An arginine on one strand of 5-hydroxyisourate hydrolase from Orchesella cincta stands out at this site, offering a positive charge beside an exposed tryptophan. The binder designed against it was an antibody Fv. Both the structures and the verdicts on whether mutations helped, hurt or maintained binding came from computation, not measurement.

Target sequence: MASNPLTSHVLDTATGKPAVGIPVTLSKFENDVWRQISRKWAFQDTANRLRWTGWKSDIIEEFTPSKYKLTFETLAYYEGRGEKTFYPYIDVIFEIERSEEHYHVPILLSAYGYSTYRGS

Starting Fv: VH: QVQLVQSGAEVKKPGASVKVSCKASGYIYSGAYIHWVRQAPGQGLEWIGEFLKSRGIPNYNEKFKSKATMTVDTSTNTAYMELSSLRSEDTAVYYCASSNYGPGGGLRDYWGQGTLVTVSS VL: DIQMTQSPSSLSASVGDRVTITCSASSSVDDLYWYQQKPGKAPKLLIYDASTLQSGVPSRFSGSGSGTDYTFTISSLQPEDIATYYCQQTKIPPNTFGQGTKVEIK

In silico complex, binder last:
């Protein structure tokens, strides 16, 4: 029953659908380096519903106040569609102060633009 | 549709090196990971490393870090793995593999046919 | 490194039997793959994301589990299911395989 402390989602704003097949790497800043603590892929479930990427069991021992980075390997998504993109990848760097809170860090994605925000 | 075709079997002496190729038919997605896996005779699968094509970033199993070098030639759509300082325990079938999601979802998983490398004195 | 331990290492069963293979991770993983490898062939992906059946894979194959403990099931063993089965995690490199489970027909 424990909630996911960190979630993300990639929405393709040109189609209004989830951007399937984007590898997402979560890294924690420790000892002056980024250390990978998890990797997942964005994909639809078998019911063709939106799939949120959640980190709980991956990071339950790791999620302390620190700097974190989500790396979205967006080029694969566009090349799989025969399209070009301005972005070889997208890094979203954020700092967690209160690790007991829930954080949602989504990407609204297009080939030549993106936005992100902190949800909860 | 990706097919992965690997180079043929090799016989090498200890101390030599070998370069195994893995050519994809059609376009390999730049963001796809290319994986290398080996299997010694009668043994299980052993992950050597992965290469993120789009950024040219290799990630090696520490066991193989000084043994294997992974590269990709984008002009020929071919991945390579070079093994140096070969020893008899490097005798194995070496596989390349690629996985990525297709436009409609679902994971596409492709494996080469394997390349037998035999190291004998 | 995350260690992946399969059990049993081998088994022998009759056609029609239910076969269960387990895979334990030394630390929590969420993205688990199951492969089938027949002699002389490359591995074939059967299940990804612990429970999602790959397209074209018969429905007698299934997977379940979360965290550190995962299960692969063949509901009714068929002669063509003779193979070695491997689990793999891809959360943190090295993307470790289990040691394999050899399945044979009595």
């Amino acid at each position: 029953m424990a909630s996911n402390p960190l979630t993300s989602h990639v929405l393709d704003t040109a189609t209004g659908k989830p951007a399937v097949g984007i590898p997402v790497t979560l890294s924690k800043f420790e000892n002056d380096v980024w250390r990978q603590i998890s990797r997942k892929w964005a994909f639809q479930d078998t019911a063709n519903r939106l799939r949120w990427t959640g980190w709980k069991s991956d990071i339950i021992e790791e999620f302390t106040p620190s700097k974190y980075k989500l790396t979205f390997e967006t080029l694969a998504y566009y090349e799989g569609r025969g399209e070009k993109t301005f972005y070889p990848y997208i890094d979203v760097i954020f700092e967690i102060e209160r690790s007991e809170e829930h954080y949602h860090v989504p990407i609204l994605l297009s080939a030549y633009g993106y936005s992100t925000y902190r949800g909860s | 549709q990706v097919q992965l075709v690997q180079s043929g079997a090799e016989v090498k002496k200890p101390g030599a090196s070998v370069k195994v190729s893995c050519k994809a038919s059609g376009y390999i997605y730049s963001g796809a990971y290319i994986h290398w896996v080996r299997q010694a005779p009668g043994q299980g699968l052993e992950w050597i490393g992965e290469f993120l094509k789009s950024r040219g970033i290799p990630n090696y199993n520490e066991k193989f870090k000084s043994k294997a070098t992974m590269t990709v030639d984008t002009s020929t759509n071919t991945a390579y793995m070079e093994l140096s300082s070969l020893r008899s325990e490097d005798t194995a079938v070496y596989y390349c593999a690629s996985s990525n999601y297709g436009p409609g979802g679902g994971l596409r998983d492709y494996w080469g046919q394997g390349t037998l490398v035999t190291v004998s004195s | 490194d995350i260690q992946m331990t399969q059990s049993p290492s081998s088994l022998s069963a009759s056609v029609g039997d239910r076969v269960t293979i387990t895979c334990s991770a030394s630390s929590s993983v969420d993205d688990l793959y199951w492969y089938q490898q027949k002699p002389g062939k490359a591995p074939k992906l059967l299940i990804y994301d612990a429970s999602t059946l790959q397209s074209g894979v018969p429905s007698r194959f299934s997977g379940s589990g979360s965290g550190t403990d995962y299960t692969f099931t063949i509901s009714s063993l068929q002669p063509e299911d003779i193979a070695t089965y491997y689990c793999q995690q891809t959360k943190i490199p090295p993307n470790t395989f289990g040691q394999g489970t050899k399945v044979e027909i009595k």

Numbering runs sequentially along each chain rather than by an antibody scheme. HC and LC mark the heavy and light chains, and unlabelled residues are the target's.

At the start, that arginine, Arg39, formed a salt bridge with HC Glu50 and a hydrogen bond with HC Tyr33. HC Tyr101 lay against Val20, Gly21, Trp41 and Phe43. Further salt bridges joined HC Arg55 to Glu73, LC Asp30 to Lys40 and LC Asp49 to Arg51. Each design was built on, and compared with, the best so far: the incumbent.

The first design, HC Arg55Gly/LC Ile92Leu, was predicted to weaken binding greatly. No reliable pose emerged. In CDR-H2, HC Arg55 had paired with Glu73 and leaned on Tyr89, and glycine can do neither. That seems a greater loss than reshaping LC Ile92 against Ile37, though the two were not separated.

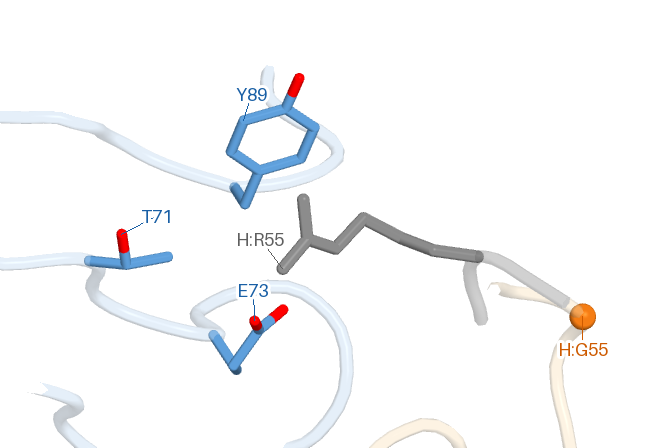
HC Arg55Gly laid onto the earlier pose near Thr71, Glu73 and Tyr89, with the old side chain gray, the new one orange and target residues blue. Throughout, dashed lines are the polar contacts of just the one model drawn; the text follows the consensus of the predictions, so the two can differ.

With HC Ser30Arg/HC Glu50Gln/LC Pro93Leu, the modelled interaction got much weaker, and the Fv could not be placed with confidence. HC Ser30 had only brushed Glu79, and LC Pro93 had grazed Gln36 and Arg39. Glutamine keeps the size of HC Glu50 but not its charge, so losing the Arg39 salt bridge was a plausible cause.

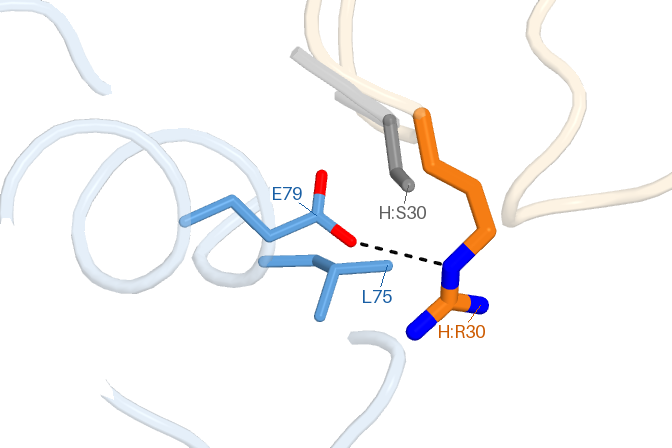
HC Ser30Arg with Leu75 and Glu79.

HC Ala32Leu/HC Gly104Arg/HC Gly105Pro was predicted to weaken binding. The leucine in CDR-H1 turned a faint touch on Ala76 into real packing. In CDR-H3, however, the arginine found no lasting partner and the proline merely skimmed Gln44. Replacing adjacent glycines may have restricted the loop for little return.

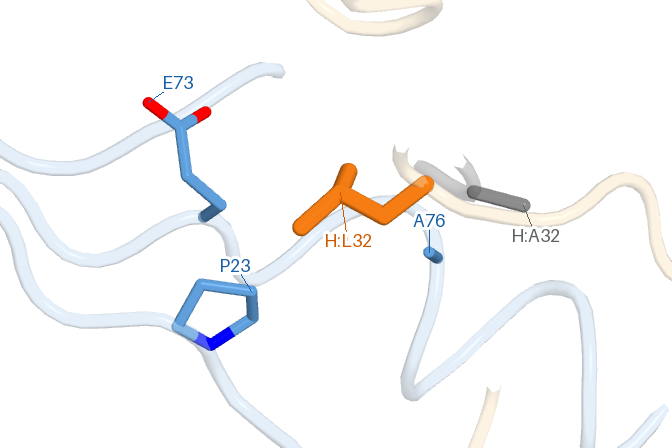
HC Ala32Leu with Pro23, Glu73 and Ala76.

Predicted binding fell steeply with HC Tyr29Leu/HC Tyr101Phe/LC Lys91Phe. HC Leu29 lost the tyrosine's contact with Gly80, and HC Phe101 held only Gly21 and Trp41. In CDR-L3, LC Phe91 packed on Ser38 and Ile59 but lacked the earlier hydrogen bonds to Gln36, Arg39 and Asp58. The pose moved and contacts with Leu75 and Ile37 went too, so the blame was hard to assign.

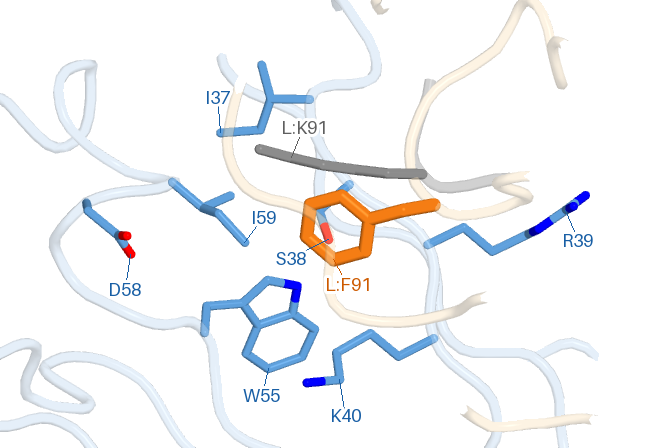
LC Lys91Phe with Ser38, Arg39, Lys40, Asp58 and Ile59.

HC Gly31Leu/HC Arg55Leu/LC Thr90Ala made the modelled interaction far weaker, leaving no trustworthy pose. HC Gly31 had been marginal against Ala76, as had LC Thr90 against Arg39 and Trp41. The clearest loss was again the charge opposite Glu73, which leucine cannot supply.

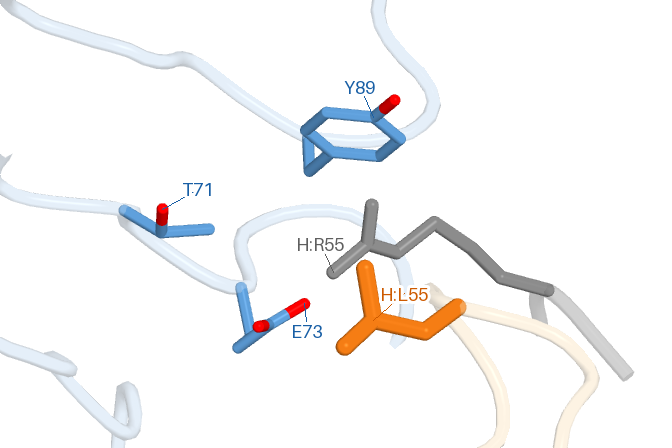
HC Arg55Leu with Thr71, Glu73 and Tyr89.

For HC Pro103Glu/LC Pro93Asp, the prediction was weaker binding. HC position 103 had no stable contact before or after, and LC Asp93 gave up the proline's light touch on Gln36 and Arg39. The pose shifted, costing LC Lys91 its hold on Ser38 and Arg39, and LC Ile92 its packing on Ile37. An acid merely placed near Arg39 did not pair with it.

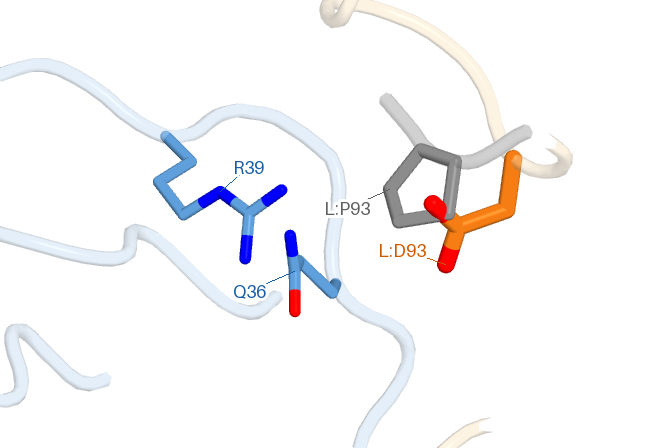
LC Pro93Asp with Gln36 and Arg39.

HC Glu50Trp/LC Ser28Tyr/LC Asp31Met was predicted to weaken binding sharply, and its placement was uncertain. The CDR-L1 residues had only grazed Ser57 and Trp41. Tryptophan put a bulky neutral ring where a carboxylate had met Arg39, probably the more serious change.

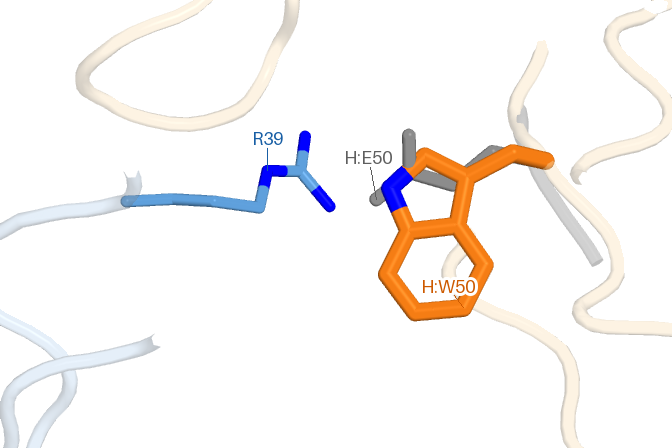
HC Glu50Trp laid onto the earlier pose beside Arg39.

The modelled interaction also got much weaker with HC Glu50Met/LC Ile92Gly/LC Asn95Val, which had no dependable pose. Methionine is slim and flexible but cannot form the salt bridge. Glycine also removed the side chain that had covered Ile37, while LC Asn95 had scarcely reached Arg39.

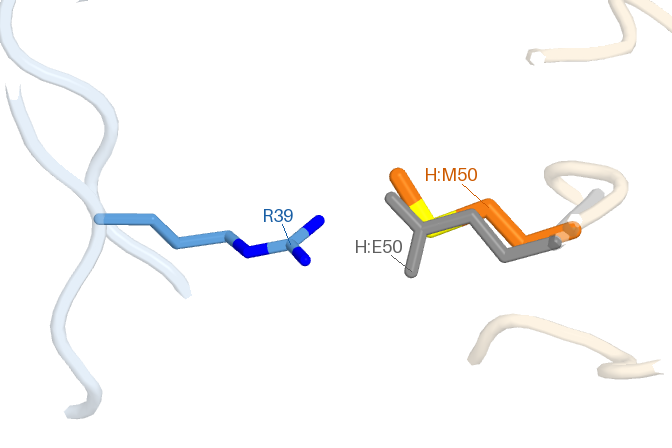
HC Glu50Met laid onto the earlier pose beside Arg39.

HC Tyr33Asn/HC Glu50Gln/LC Asp49Lys brought a large drop in predicted binding. Again no convincing complex formed. Arg39 lost both its acid partner and the tyrosine ring that had also covered Pro23. In CDR-L2, lysine replaced the acid paired with Arg51, inviting repulsion. Any of these could have mattered.

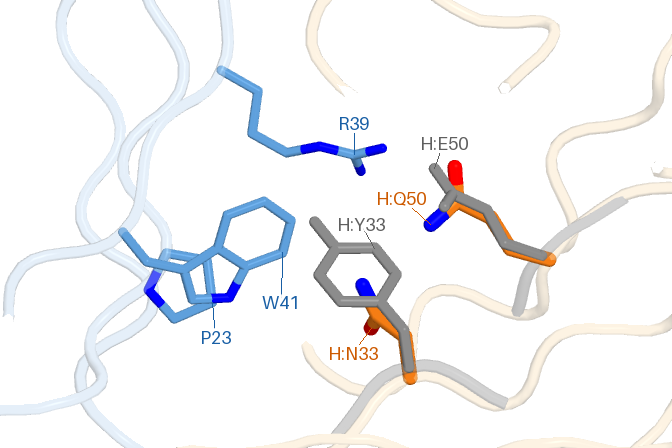
HC Tyr33Asn/HC Glu50Gln laid onto the earlier pose near Pro23, Arg39 and Trp41.

HC Gly31Thr/HC Tyr101Phe/LC Val29Ile was predicted to strengthen binding, and became the incumbent. HC Phe101 kept the packing on Val20, Gly21, Trp41 and Phe43, so the hydroxyl seemed dispensable on this nonpolar patch, and this mutation alone was unlikely to explain the earlier drop. HC Thr31 still just touched Ala76, and LC Ile29 brushed Ile59 instead of Ser57. New hydrogen bonds came from unchanged neighbours, LC Ser28 to Asp58 and LC Asp30 to Ser38, perhaps because CDR-L1 had settled differently.

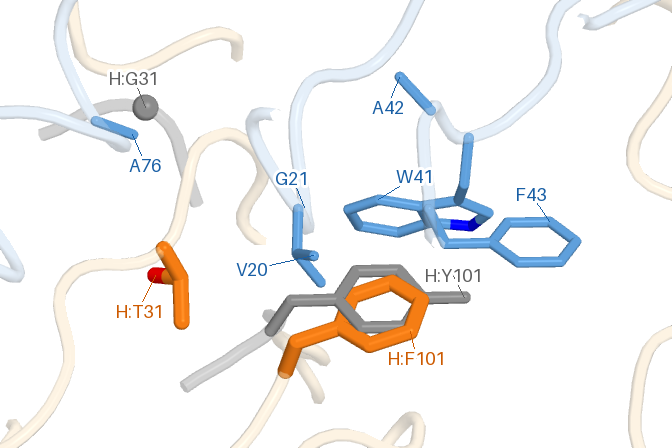
HC Tyr101Phe/HC Gly31Thr with Val20, Gly21, Trp41, Phe43 and Ala76.

Against that incumbent, HC Leu107Ala/LC Ser28Arg gave a weaker modelled interaction. LC Arg28 upgraded the hydrogen bond with Asp58 to a salt bridge, but HC Ala107 no longer reached Trp41, and LC contacts with Ile59 disappeared. The new ion pair and some added packing on Pro23 and Trp41 from CDR-H1 apparently did not make up the difference.

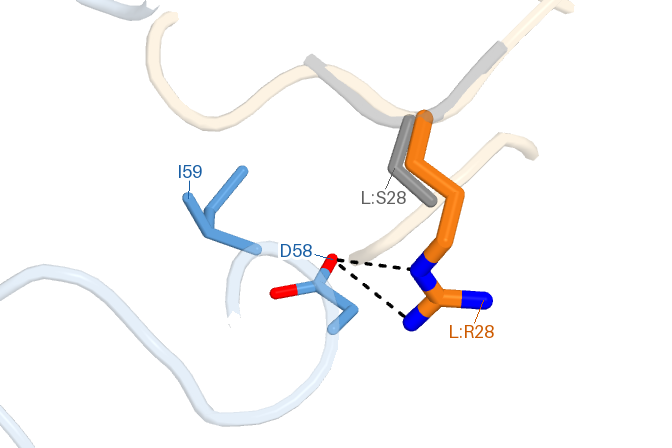
LC Ser28Arg with Asp58 and Ile59.

The modelled interaction got stronger with HC Ser99Glu/LC Pro93Phe, and both mutations were carried forward. In CDR-H3, HC Ser99 had hardly reached Trp41, whereas the longer glutamate packed on it, hydrogen-bonded to it and formed a salt bridge with Arg39. LC Phe93 lay along Gln36 through Arg39 and made a backbone hydrogen bond with Ile37, plausibly helped by the amide hydrogen that proline lacks. Because the designs with leucine or aspartate there had scored poorly in prediction, that hydrogen alone was no guarantee. The pose shifted, adding packing on Ala76, Trp41 and Gln36, while the hydrogen bonds from HC Tyr33 to Arg39 and LC Ser28 to Asp58 were lost.

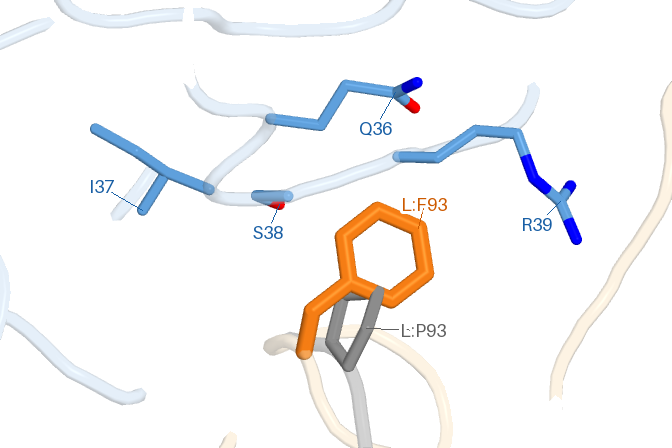
LC Pro93Phe with Gln36, Ile37, Ser38 and Arg39, the old binder laid onto the new pose.

HC Ser30Thr/LC Gln54Met/LC Lys91Asp was predicted to strengthen binding further, giving a new incumbent. LC Lys91 had by then been lying against Lys40, like charge beside like. Aspartate made that a salt bridge and kept the backbone hydrogen bond to Ser38. HC Thr30 retained the serine's hydrogen bond to Glu79 and added one through the backbone, while HC Tyr27 and HC Tyr29 also engaged Glu79 and HC Thr31 packed on Leu75. LC position 54 stayed out of steady contact, so the gain probably came from one or both of the other mutations.

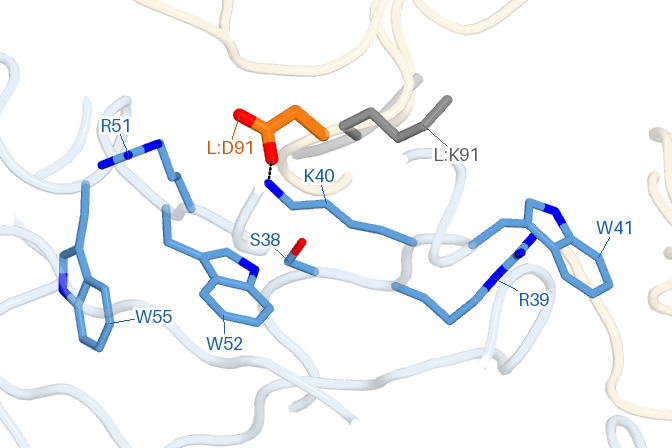
LC Lys91Asp with Ser38, Arg39, Lys40, Trp41 and Arg51.

HC Tyr33Gln/HC Arg55Leu/LC Tyr33Phe was predicted to weaken binding severely. HC Gln33 only skimmed Pro23, Arg39 and Trp41, where the ring had packed, and HC Glu99 lost its salt bridge and hydrogen bond, suggesting that the ring had supported them. HC Leu55 packed on Thr71, Glu73 and Tyr89 but could not pair with the acid. LC Phe33 lost contact with Phe43. New hydrogen bonds to Glu73 and Gln36 did not compensate.

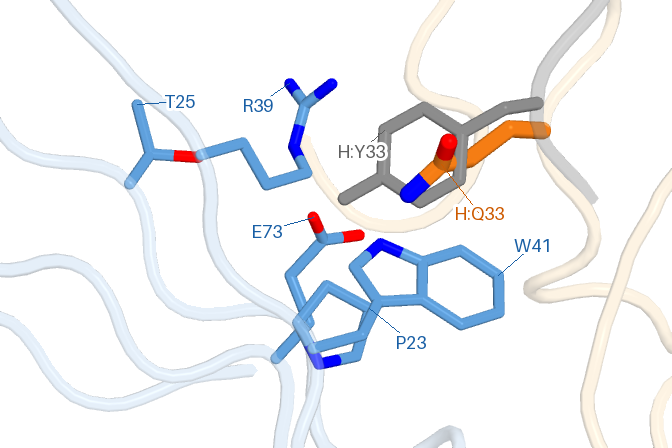
HC Tyr33Gln with Pro23, Thr25, Arg39, Trp41 and Glu73.

With HC Tyr33Leu/HC Phe101Arg/LC Phe93Ile, the modelled interaction got weaker. Each aromatic ring gave way to a side chain that covered less of the target. HC Leu33 kept Arg39 and Trp41 but lost Pro23, and HC Arg101 held only Trp41. LC Ile93 preserved the backbone bond to Ile37 but fell short of Arg39. Several CDR-H1 contacts with Glu79 also vanished.

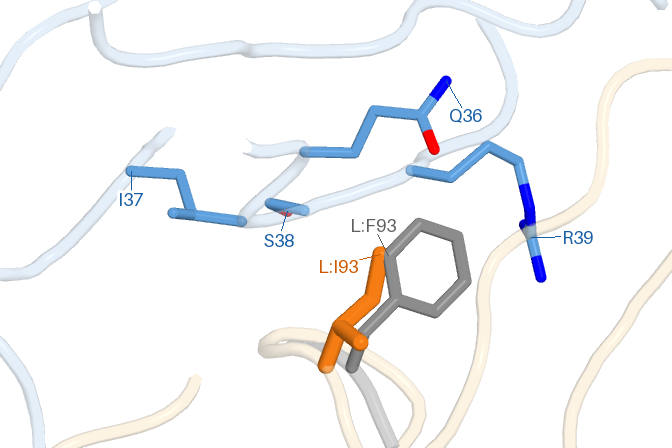
LC Phe93Ile with Gln36, Ile37, Ser38 and Arg39.

The best design overall carried HC Ser30Thr/Gly31Thr/Ser99Glu/Tyr101Phe and LC Val29Ile/Gln54Met/Lys91Asp/Pro93Phe. It had a confidently modelled interface and was predicted to bind far more strongly than the start.

Final Fv: VH: QVQLVQSGAEVKKPGASVKVSCKASGYIYTTAYIHWVRQAPGQGLEWIGEFLKSRGIPNYNEKFKSKATMTVDTSTNTAYMELSSLRSEDTAVYYCASENFGPGGGLRDYWGQGTLVTVSS VL: DIQMTQSPSSLSASVGDRVTITCSASSSIDDLYWYQQKPGKAPKLLIYDASTLMSGVPSRFSGSGSGTDYTFTISSLQPEDIATYYCQQTDIFPNTFGQGTKVEIK

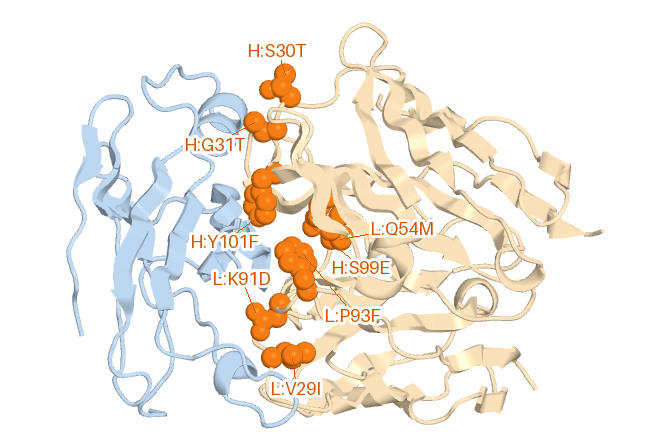
The whole final complex, with the target pale blue, the binder pale orange and side chains that differ from the start as orange spheres.

Since mutations always came in groups, the preferences at single positions were inferred. The predictions favored matching the site's charges: glutamates at HC 50 and HC 99 for Arg39, aspartates at LC 30 and LC 91 for Lys40, and arginine at HC 55 for Glu73. They favored aromatic rings at HC 33 over Pro23, Arg39 and Trp41, at HC 101 on the patch from Val20 to Phe43, and at LC 93 along the Gln36–Arg39 strand. Leucine at HC 107 and isoleucine at LC 92 supplied nonpolar cover for Trp41 and Ile37, and threonines at HC 30 and HC 31 suited Glu79. The predictions argued against neutralizing HC 50 or HC 55, replacing those rings with nonaromatic side chains, trimming the cover on Trp41, and adding charges that had no partner within reach.